# Mutating a helical minibinder against a Stenotrophomonas HNH domain protein

The target is an HNH nuclease domain-containing protein from Stenotrophomonas: MFRERLIGIEKGCRLTGIEDLRFLRASHIKPWADSTHSERVDGENGLLLAPHADLLFDRGWISFSSSGRLLVSSKIPIDVKNRIGLSLNASLRCGVFSQKQQSFLDFHRDIVFDEPYTREVR

The starting binder has 92 residues: MTREERGFAKRRRQNEKIAEKAALYMELLATEFPDNPEGKKLYEELSAYHKIAMALLADNGVENEKARAEAINEVRKLFRRVERLEDEKAAQ

Structure prediction before any mutation:
């Protein structure tokens, strides 16, 4: 139910641009454990992400701003950042999020994203 | 790690993030809004809620999951009020 709904909303990985679903995971934005029943099955509470992007997002190494920019934790070890094979550039534009997705991303930034707080410039 | 251990580790990371943000906002209120009545009120509310939330988050009981979710929601409301105070100052 969640994955099927998410596939109808998202085209591909926001970080890598991969659109082939065989290489993408369905990832909750607001973690499943923190979500109500309706939030758990809400397709807007999700992203399609390539495996490394999914791991980074789920563990709070990356997030996304309300304006659609990639947020990258300063806590990522430099050797991992250099070797992971992804362009973790804080200026990277990752597209537009719906109002509901932005609400779930607010939670992700507040609670999951592992970065000392710096108020996002609107 | 087991499913249970991964869940506990995720909750611990969340607790640390919340505590860090509460402390940063309390310091911001004390330094940038020391004489602002709303700022003083928010400081006290964050201090009180931070202590309560940390006590609840230290308890591993299953029945505390609803209390934990509510504590998180309430402290996030306090964060939004601090941010509104900052926005109002920046607009002057």
């Amino acid at each position: 139910m969640f994955r099927e709904r998410l596939i109808g909303i998202e085209k591909g990985c926001r970080l890598t641009g991969i659109e082939d679903l065989r290489f993408l995971r369905a990832s909750h934005i607001k973690p499943w454990a923190d979500s109500t029943h309706s939030e758990r099955v809400d397709g807007e509470n999700g992203l399609l992400l390539a495996p490394h992007a999914d791991l980074l997002f789920d563990r709070g190494w990356i997030s996304f701003s309300s304006s659609g920019r990639l947020l990258v934790s300063s806590k990522i070890p430099i050797d991992v950042k250099n070797r992971i094979g992804l362009s973790l550039n804080a200026s990277l534009r990752c597209g537009v999020f719906s109002q509901k997705q932005q609400s779930f991303l607010d939670f992700h930034r507040d609670i999951v994203f592992d970065e000392p707080y710096t108020r996002e410039v609107r | 790690m087991t499913r249970e251990e991964r869940g506990f580790a995720k909750r611990r990371r969340q607790n640390e993030k919340i505590a860090e943000k509460a402390a940063l906002y309390m310091e911001l209120l004390a330094t940038e809004f020391p004489d602002n009545p709303e700022g003083k009120k928010l400081y006290e509310e964050l201090s009180a809620y931070h202590k309560i939330a940390m006590a609840l988050l230290a308890d591993n009981g299953v029945e505390n999951e609803k209390a934990r979710a509510e504590a998180i929601n309430e402290v996030r409301k306090l964060f939004r009020r601090v941010e509104r105070l900052e926005d109002e100052k920046a607009a002057q």

The site on the target includes a helical stretch bearing Asp106, Phe107, Asp110 and Ile111, the loop that follows from Phe113 to Arg119, and nearby Asp34, Asp58 and Arg59. The binder meets it with helices 1 and 3.

Every structure and outcome here is computed, and nothing has been measured. Each round mutates the template, the best binder so far, and is compared with it.

## Round 1: Glu83Ser

Binder Glu83, on helix 3, has no stable contact with the target. Does Glu83Ser make the association less stable?

Yes, it is predicted to. Ser83 makes no lasting contact either, while binder Lys17 leaves target Asp110 and Ile111 for Arg59, Val112 and Asp114. The local contacts do not explain the loss, and the template stays.

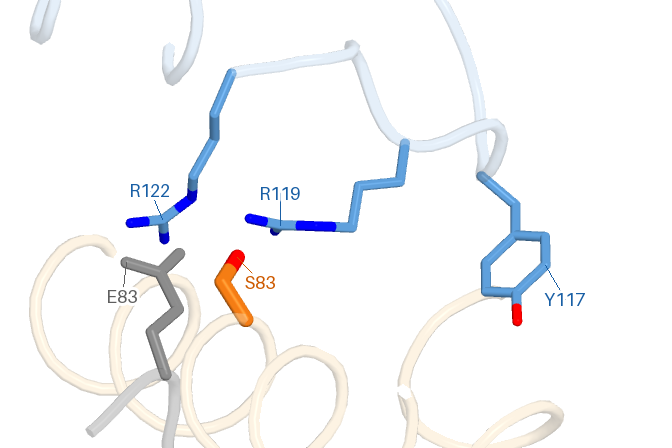
Glu83Ser near target Tyr117, Arg119 and Arg122, with the old side chain gray, the new one orange and target residues blue. Only one of the repeated predictions is pictured each time, with dashes for its possible hydrogen bonds; only those that persist from model to model count as bonds in the text.

## Round 2: Leu24Asn/Glu86Gly

Binder Leu24 rests against target Tyr117, and Glu86 forms a salt bridge with target Arg119. What does Leu24Asn/Glu86Gly do to the strength of the complex?

It weakens the modelled complex. The binder shifts, with Asn24 only grazing target Pro116 and Gly86 hardly reaching Arg119. Losing either the hydrophobic contact or the charge pair could be responsible.

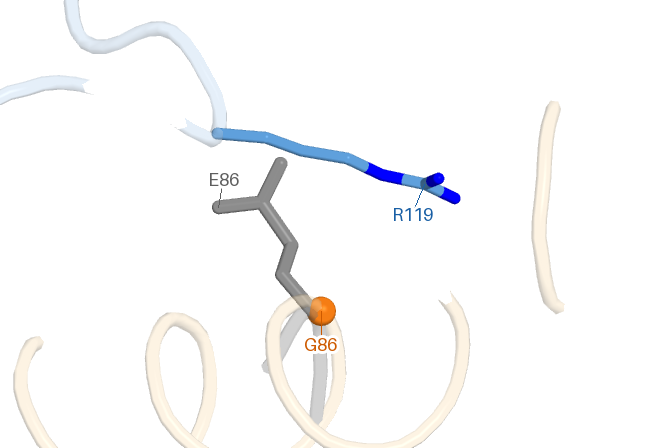
Glu86Gly beside target Arg119, with the old binder laid onto the new pose.

## Round 3: Asp87Ser

Binder Asp87, late in helix 3, holds no steady contact. Is Asp87Ser a gain, a loss or neutral for binding?

Neutral, by prediction. Ser87 also stays clear of the target, so there is probably little to lose here. The template is unchanged.

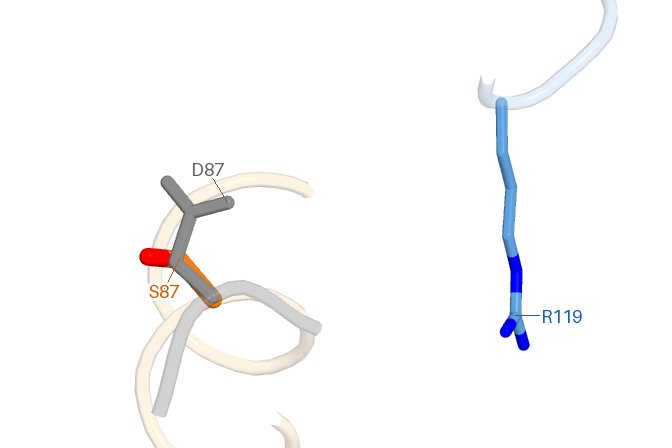
Asp87Ser near target Arg119.

## Round 4: Arg76Lys/Asp87Glu

Binder Arg76 lies across target Phe107 and Ile111 and pairs with Asp110, while Asp87 is unengaged. Can Arg76Lys/Asp87Glu be regarded as beneficial?

No, it is predicted to be detrimental, and the variant has no reliable placement on the target. Since position 87 tolerates serine, suspicion falls on Lys76, which keeps the charge but lacks arginine's flat guanidinium group. Neither mutation is tested alone.

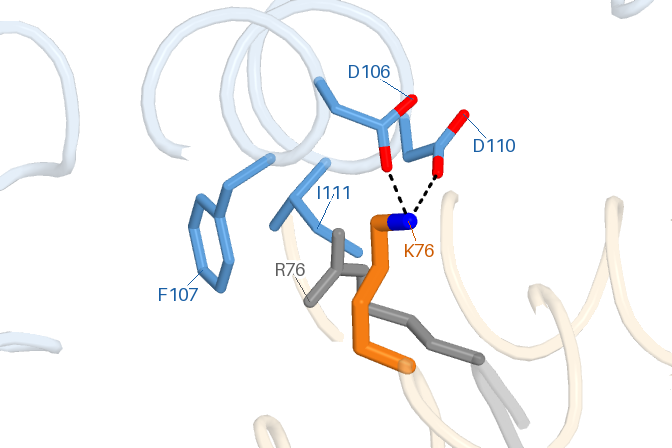
Arg76Lys with target Asp106, Phe107, Asp110 and Ile111.

## Round 5: Lys17Asn

Binder Lys17, on helix 1, hydrogen-bonds to the backbone of target Arg109 and Phe113 and leans on Asp110 and Ile111. Does Lys17Asn affect binding?

It seems to: predicted binding improves greatly. Asn17 bonds to the backbone of target Ile111 and Val112 and sits against Asp114. Binder Lys21 gives up its salt bridge with target Asp110 and takes over the Arg109 backbone, and both it and Leu24 now touch target Pro116.

A short amide, able to donate and accept hydrogen bonds, probably fits this exposed backbone while leaving room for Lys21. This variant becomes the template.

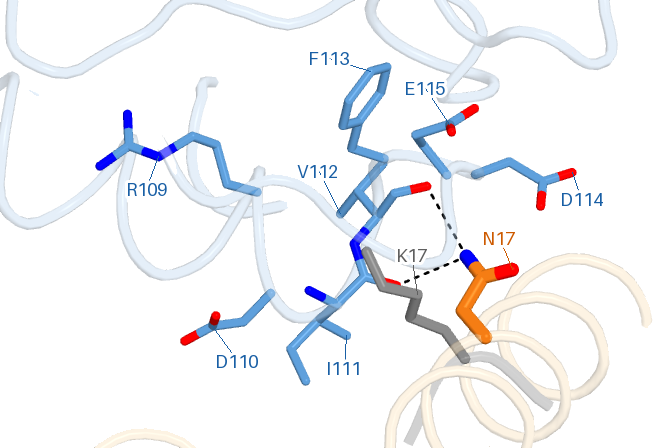
Lys17Asn against the target stretch from Arg109 to Glu115.

## Round 6: Gln14Arg/Lys21Gln

Binder Gln14 hydrogen-bonds to target Asp34 and touches Ile111. Lys21 bonds to the backbone of target Arg109 and Glu115 and lies along Asp110 and Pro116. Does Gln14Arg/Lys21Gln destabilize the association?

Yes, severely, in the prediction, and no trustworthy pose emerges. Gln21 lacks lysine's reach and charge, and Arg14 may crowd its surroundings, but their effects cannot be separated.

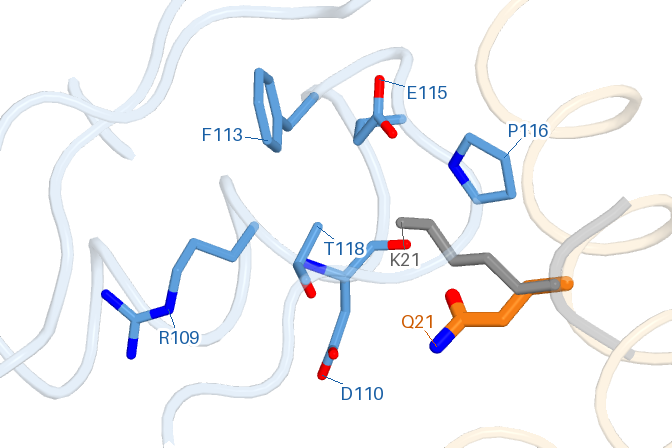
Lys21Gln laid onto the template's pose, near target Arg109, Asp110, Glu115 and Pro116.

## Round 7: Arg13Glu/Glu20Asp

Binder Arg13 just brushes target Arg59. Glu20 pairs with target Lys75 and touches Pro116, close to the similarly charged Asp114. What does Arg13Glu/Glu20Asp do to the complex?

Its computed strength falls sharply, and the binder's position becomes uncertain. Glu13 would bring negative charge toward target Asp58 and Asp114, while the shorter Asp20 may struggle to reach Lys75. Either could contribute.

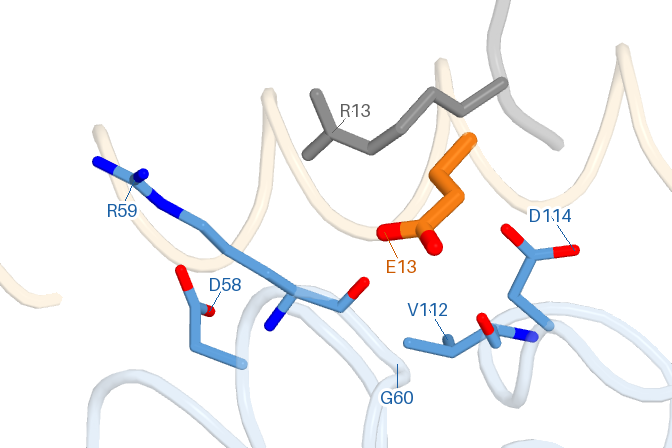
Arg13Glu laid onto the template's pose, near target Asp58, Arg59 and Asp114.

## Round 8: Lys21Arg

Binder Lys21 reaches the target backbone at Arg109 and Glu115, passing Asp110 and Pro116. Would you label Lys21Arg a gain, a loss or neutral?

A large predicted loss, with no dependable pose. This single mutation shows that positive charge is not sufficient here. Lysine's compact ammonium tip probably fits among the backbone carbonyls in a way that a broad guanidinium cannot.

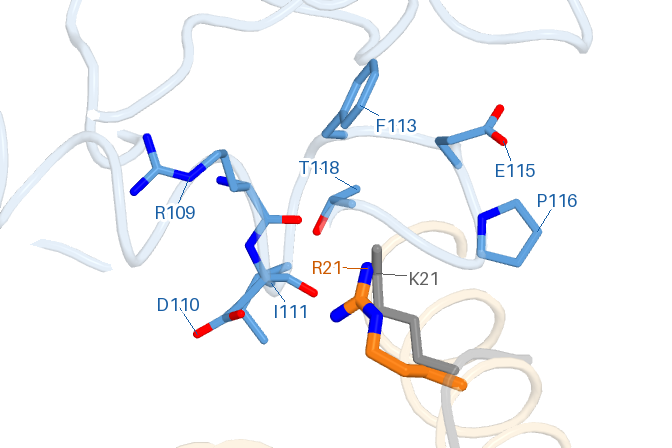
Lys21Arg laid onto the template's pose, near target Arg109, Asp110, Phe113 and Glu115.

## Round 9: Arg13Leu/Gln14Glu

Binder Arg13 skims target Arg59, and Gln14 contacts target Asp34 and Ile111. Does Arg13Leu/Gln14Glu benefit engagement of the target?

No, it is predicted to be very harmful, and the binder finds no convincing position. The pair removes a positive charge and puts an acid where glutamine bonded to Asp34. Both plausibly clash with the acidic character of this patch.

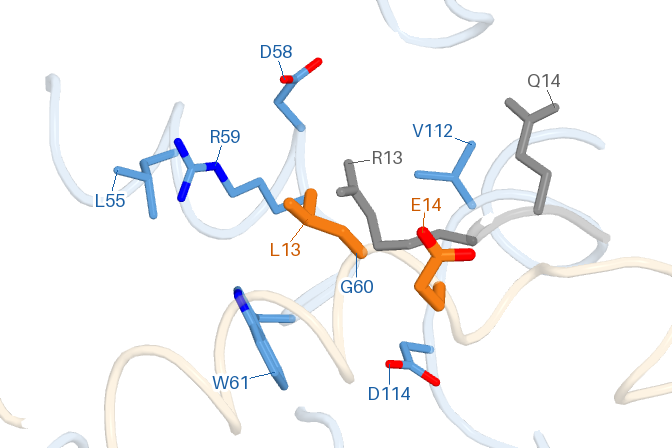
Arg13Leu/Gln14Glu laid onto the template's pose, near target Asp58, Arg59, Trp61 and Asp114.

## Round 10: Glu20Ser/Lys21Pro

Binder Glu20 pairs with target Lys75, and Lys21 bonds to the target backbone. Does Glu20Ser/Lys21Pro change how well the binder binds?

It appears to: predicted binding is far weaker, and the pose is unresolved. Neither new side chain could preserve those interactions. Proline also lacks a backbone NH and may distort helix 1.

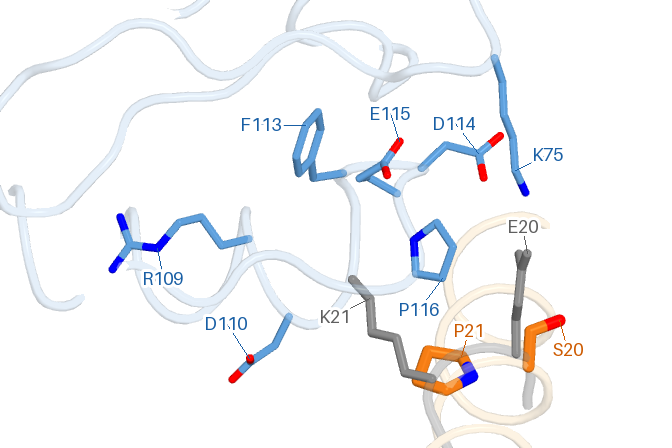
Glu20Ser/Lys21Pro laid onto the template's pose, near target Lys75, Arg109, Glu115 and Pro116.

## Round 11: Glu20Gly

Binder Glu20 touches target Lys75 and Pro116 but also sits near the negative Asp114. Does Glu20Gly make the association less stable?

Yes, the modelled association is less stable. Gly20 has no lasting contact, and binder Lys21 slips from target Pro116 and the Arg109 backbone back to its salt bridge with Asp110. Glutamate's contacts and helix support apparently outweigh any repulsion.

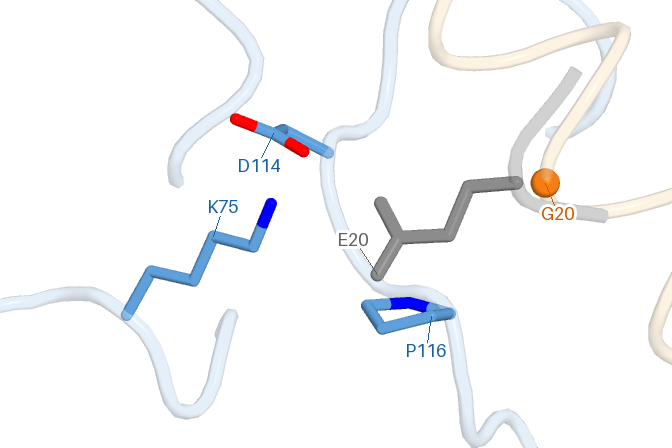
Glu20Gly with target Lys75, Asp114 and Pro116.

## Round 12: Ile18Asn/Arg80Leu

Binder Ile18 nestles against target Ile111, and Arg80 pairs with target Asp110. What does Ile18Asn/Arg80Leu do to the strength of the complex?

The prediction weakens it greatly and leaves the binder without a credible pose. A polar group replaces a hydrophobic contact, and a hydrophobic group replaces a salt bridge. Either mismatch might account for the loss.

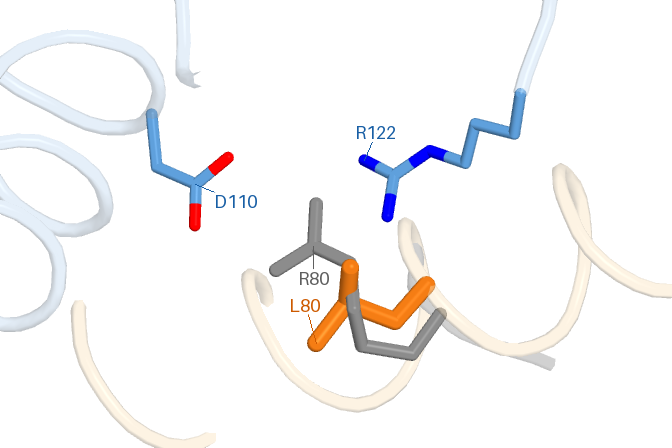
Arg80Leu laid onto the template's pose, near target Asp110 and Arg122.

## Round 13: Gln14His/Glu63Val

Binder Gln14 contacts target Asp34 and Ile111, while Glu63, in a loop, has no regular partner on the target. Is Gln14His/Glu63Val a gain, a loss or neutral?

It is computed to be neutral. His14 drops the Asp34 bond but lies against target Ile111 and Val112, and Val63 remains unengaged. That hydrogen bond seems dispensable. The template keeps Gln14 and Glu63.

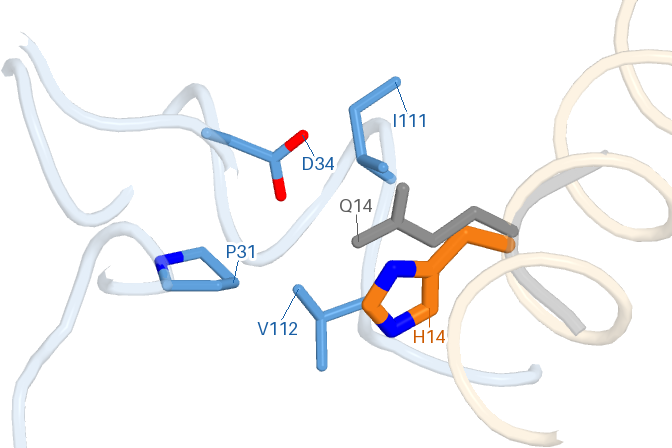
Gln14His with target Pro31, Asp34, Ile111 and Val112.

## Round 14: Arg76Tyr/Glu83Trp

Binder Arg76 covers target Phe107 and Ile111 and forms a salt bridge with Asp110. In this template, Glu83 touches target Arg119, with a hydrogen bond involving backbone. Can Arg76Tyr/Glu83Trp be regarded as beneficial?

Yes, predicted engagement improves. Tyr76 spreads over target Asp106, Phe107, Asp110 and Ile111, while Trp83 hydrogen-bonds to Asp110 and lies against Arg119. On helix 1, Arg13 gains target Arg59, Trp61 and Asp114 as partners, and Gln14 lets go of Asp34 and Ile111.

The rings probably cover this surface well enough to repay the lost salt bridge, though neither can be credited alone. Both enter the template.

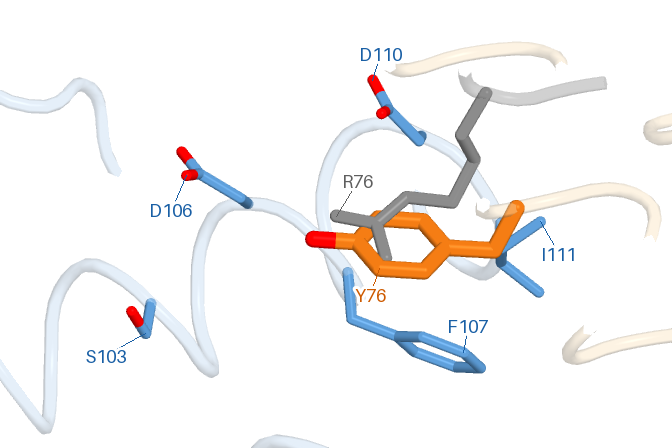
Arg76Tyr with target Asp106, Phe107, Asp110 and Ile111.

## Round 15: Arg3Glu/Tyr76Arg

Binder Arg3 has no steady target contact, and Tyr76 covers the patch around target Phe107. Does Arg3Glu/Tyr76Arg affect binding?

It seems to: predicted binding weakens. Arg76 regains the salt bridge with target Asp110 but does not touch Asp106, and binder Arg13 loses its newly won interactions. Glu3 is unengaged, making the missing ring the likelier cause.

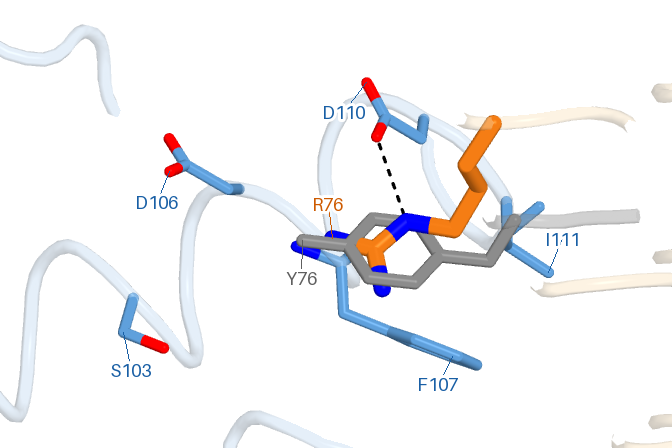
Tyr76Arg with target Asp106, Phe107, Asp110 and Ile111.

## Round 16: Asn17Val/Arg80Met

Binder Asn17 now bonds to the backbone of target Ile111 and Phe113, and Arg80 pairs with target Asp106 and Asp110. Does Asn17Val/Arg80Met make the association less stable?

Yes, far less stable by prediction, with no well-defined pose. Valine's side chain cannot hydrogen-bond and methionine cannot form salt bridges, so both helices would lose a polar anchor at once.

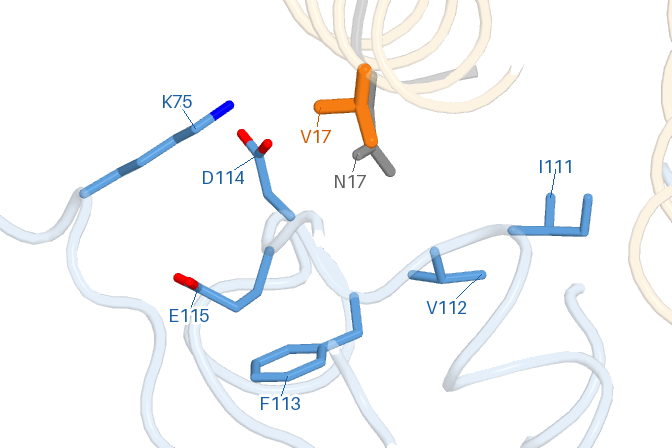
Asn17Val laid onto the template's pose, near target Ile111, Val112, Phe113 and Asp114.

## Round 17: Tyr76Phe/Asp87Arg

Binder Tyr76 lies over target Phe107 and its neighbours, and Asp87 now pairs with target Arg119. What does Tyr76Phe/Asp87Arg do to the strength of the complex?

Nothing notable is predicted. Phe76 keeps the same partners, suggesting that the ring matters more than the hydroxyl. Arg87 is unengaged and binder Trp83 loses its hold on target Asp110 and Arg119, so those contacts may be secondary. The template stays.

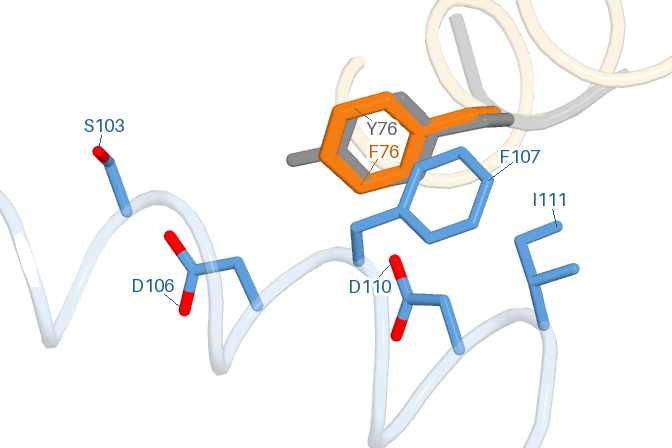
Tyr76Phe with target Asp106, Phe107, Asp110 and Ile111.

## Round 18: Lys10Leu/Tyr76Arg

Binder Lys10 forms a salt bridge with target Asp58, and Tyr76 spans target Asp106, Phe107, Asp110 and Ile111. Is Lys10Leu/Tyr76Arg a gain, a loss or neutral?

A predicted loss. Leu10 trades the salt bridge for contact with target Pro31. Arg76 again pairs with target Asp110, and binder Arg13 again loses its partners. The repetition supports a ring at 76, although Leu10 may share the blame.

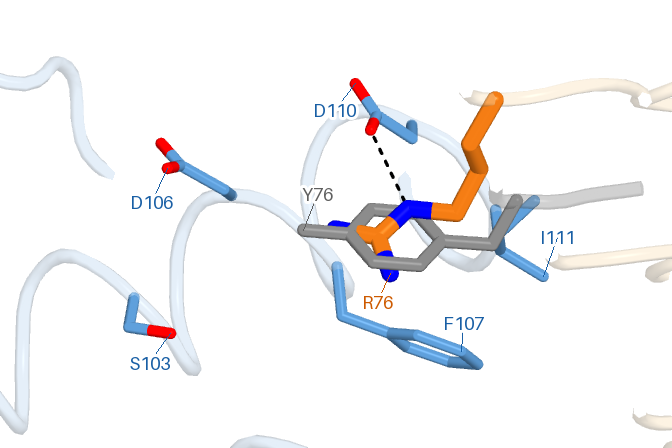
Tyr76Arg with target Asp106, Phe107, Asp110 and Ile111.

## What this target wants from a binder

The best design carries Lys17Asn/Arg76Tyr/Glu83Trp. It has a confidently modelled interface and is predicted to bind far better than the start.

Its sequence is: MTREERGFAKRRRQNENIAEKAALYMELLATEFPDNPEGKKLYEELSAYHKIAMALLADNGVENEKARAEAINEVYKLFRRVWRLEDEKAAQ

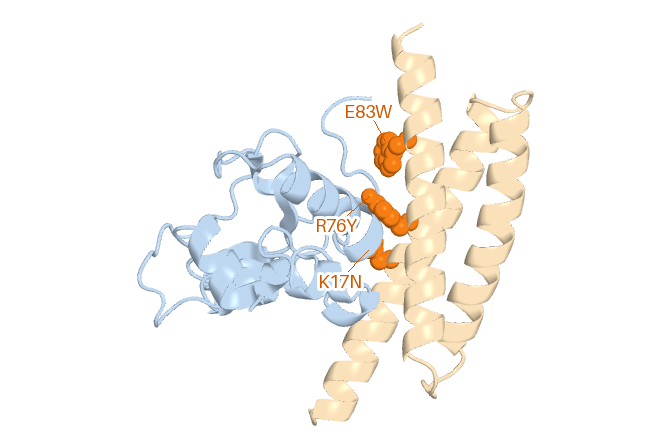
The final complex, with the target pale blue, the binder pale orange and the side chains that differ from the start as orange spheres.

On binder helix 1, the predictions favor precise bonding to the target backbone from Arg109 to Phe113, through a short amide at 17 and lysine at 21. Glu20 is favored opposite target Lys75 and Pro116. Lys10 and Arg13 supply positive charge for target Asp58 and Asp114, and Ile18 a hydrophobic partner for Ile111, though these three are only ever changed alongside other positions.

On helix 3, the predictions favor an aromatic ring at 76, which joins binder Ile72 and Phe79 around target Phe107 and Ile111, with Arg80 beside it for target Asp106 and Asp110. Trp83 comes with the improved design, but its own contribution is uncertain. Positions 63 and 87 appear more forgiving.

The clearest substitutions to avoid are arginine at 21 and glycine at 20. Paired mutations also caution against acids at 13 or 14, proline at 21, and hydrophobic replacements at 17 or 80. In these models, keeping a charge or restoring a salt bridge is not enough: the side chain's shape must also suit the surface it meets.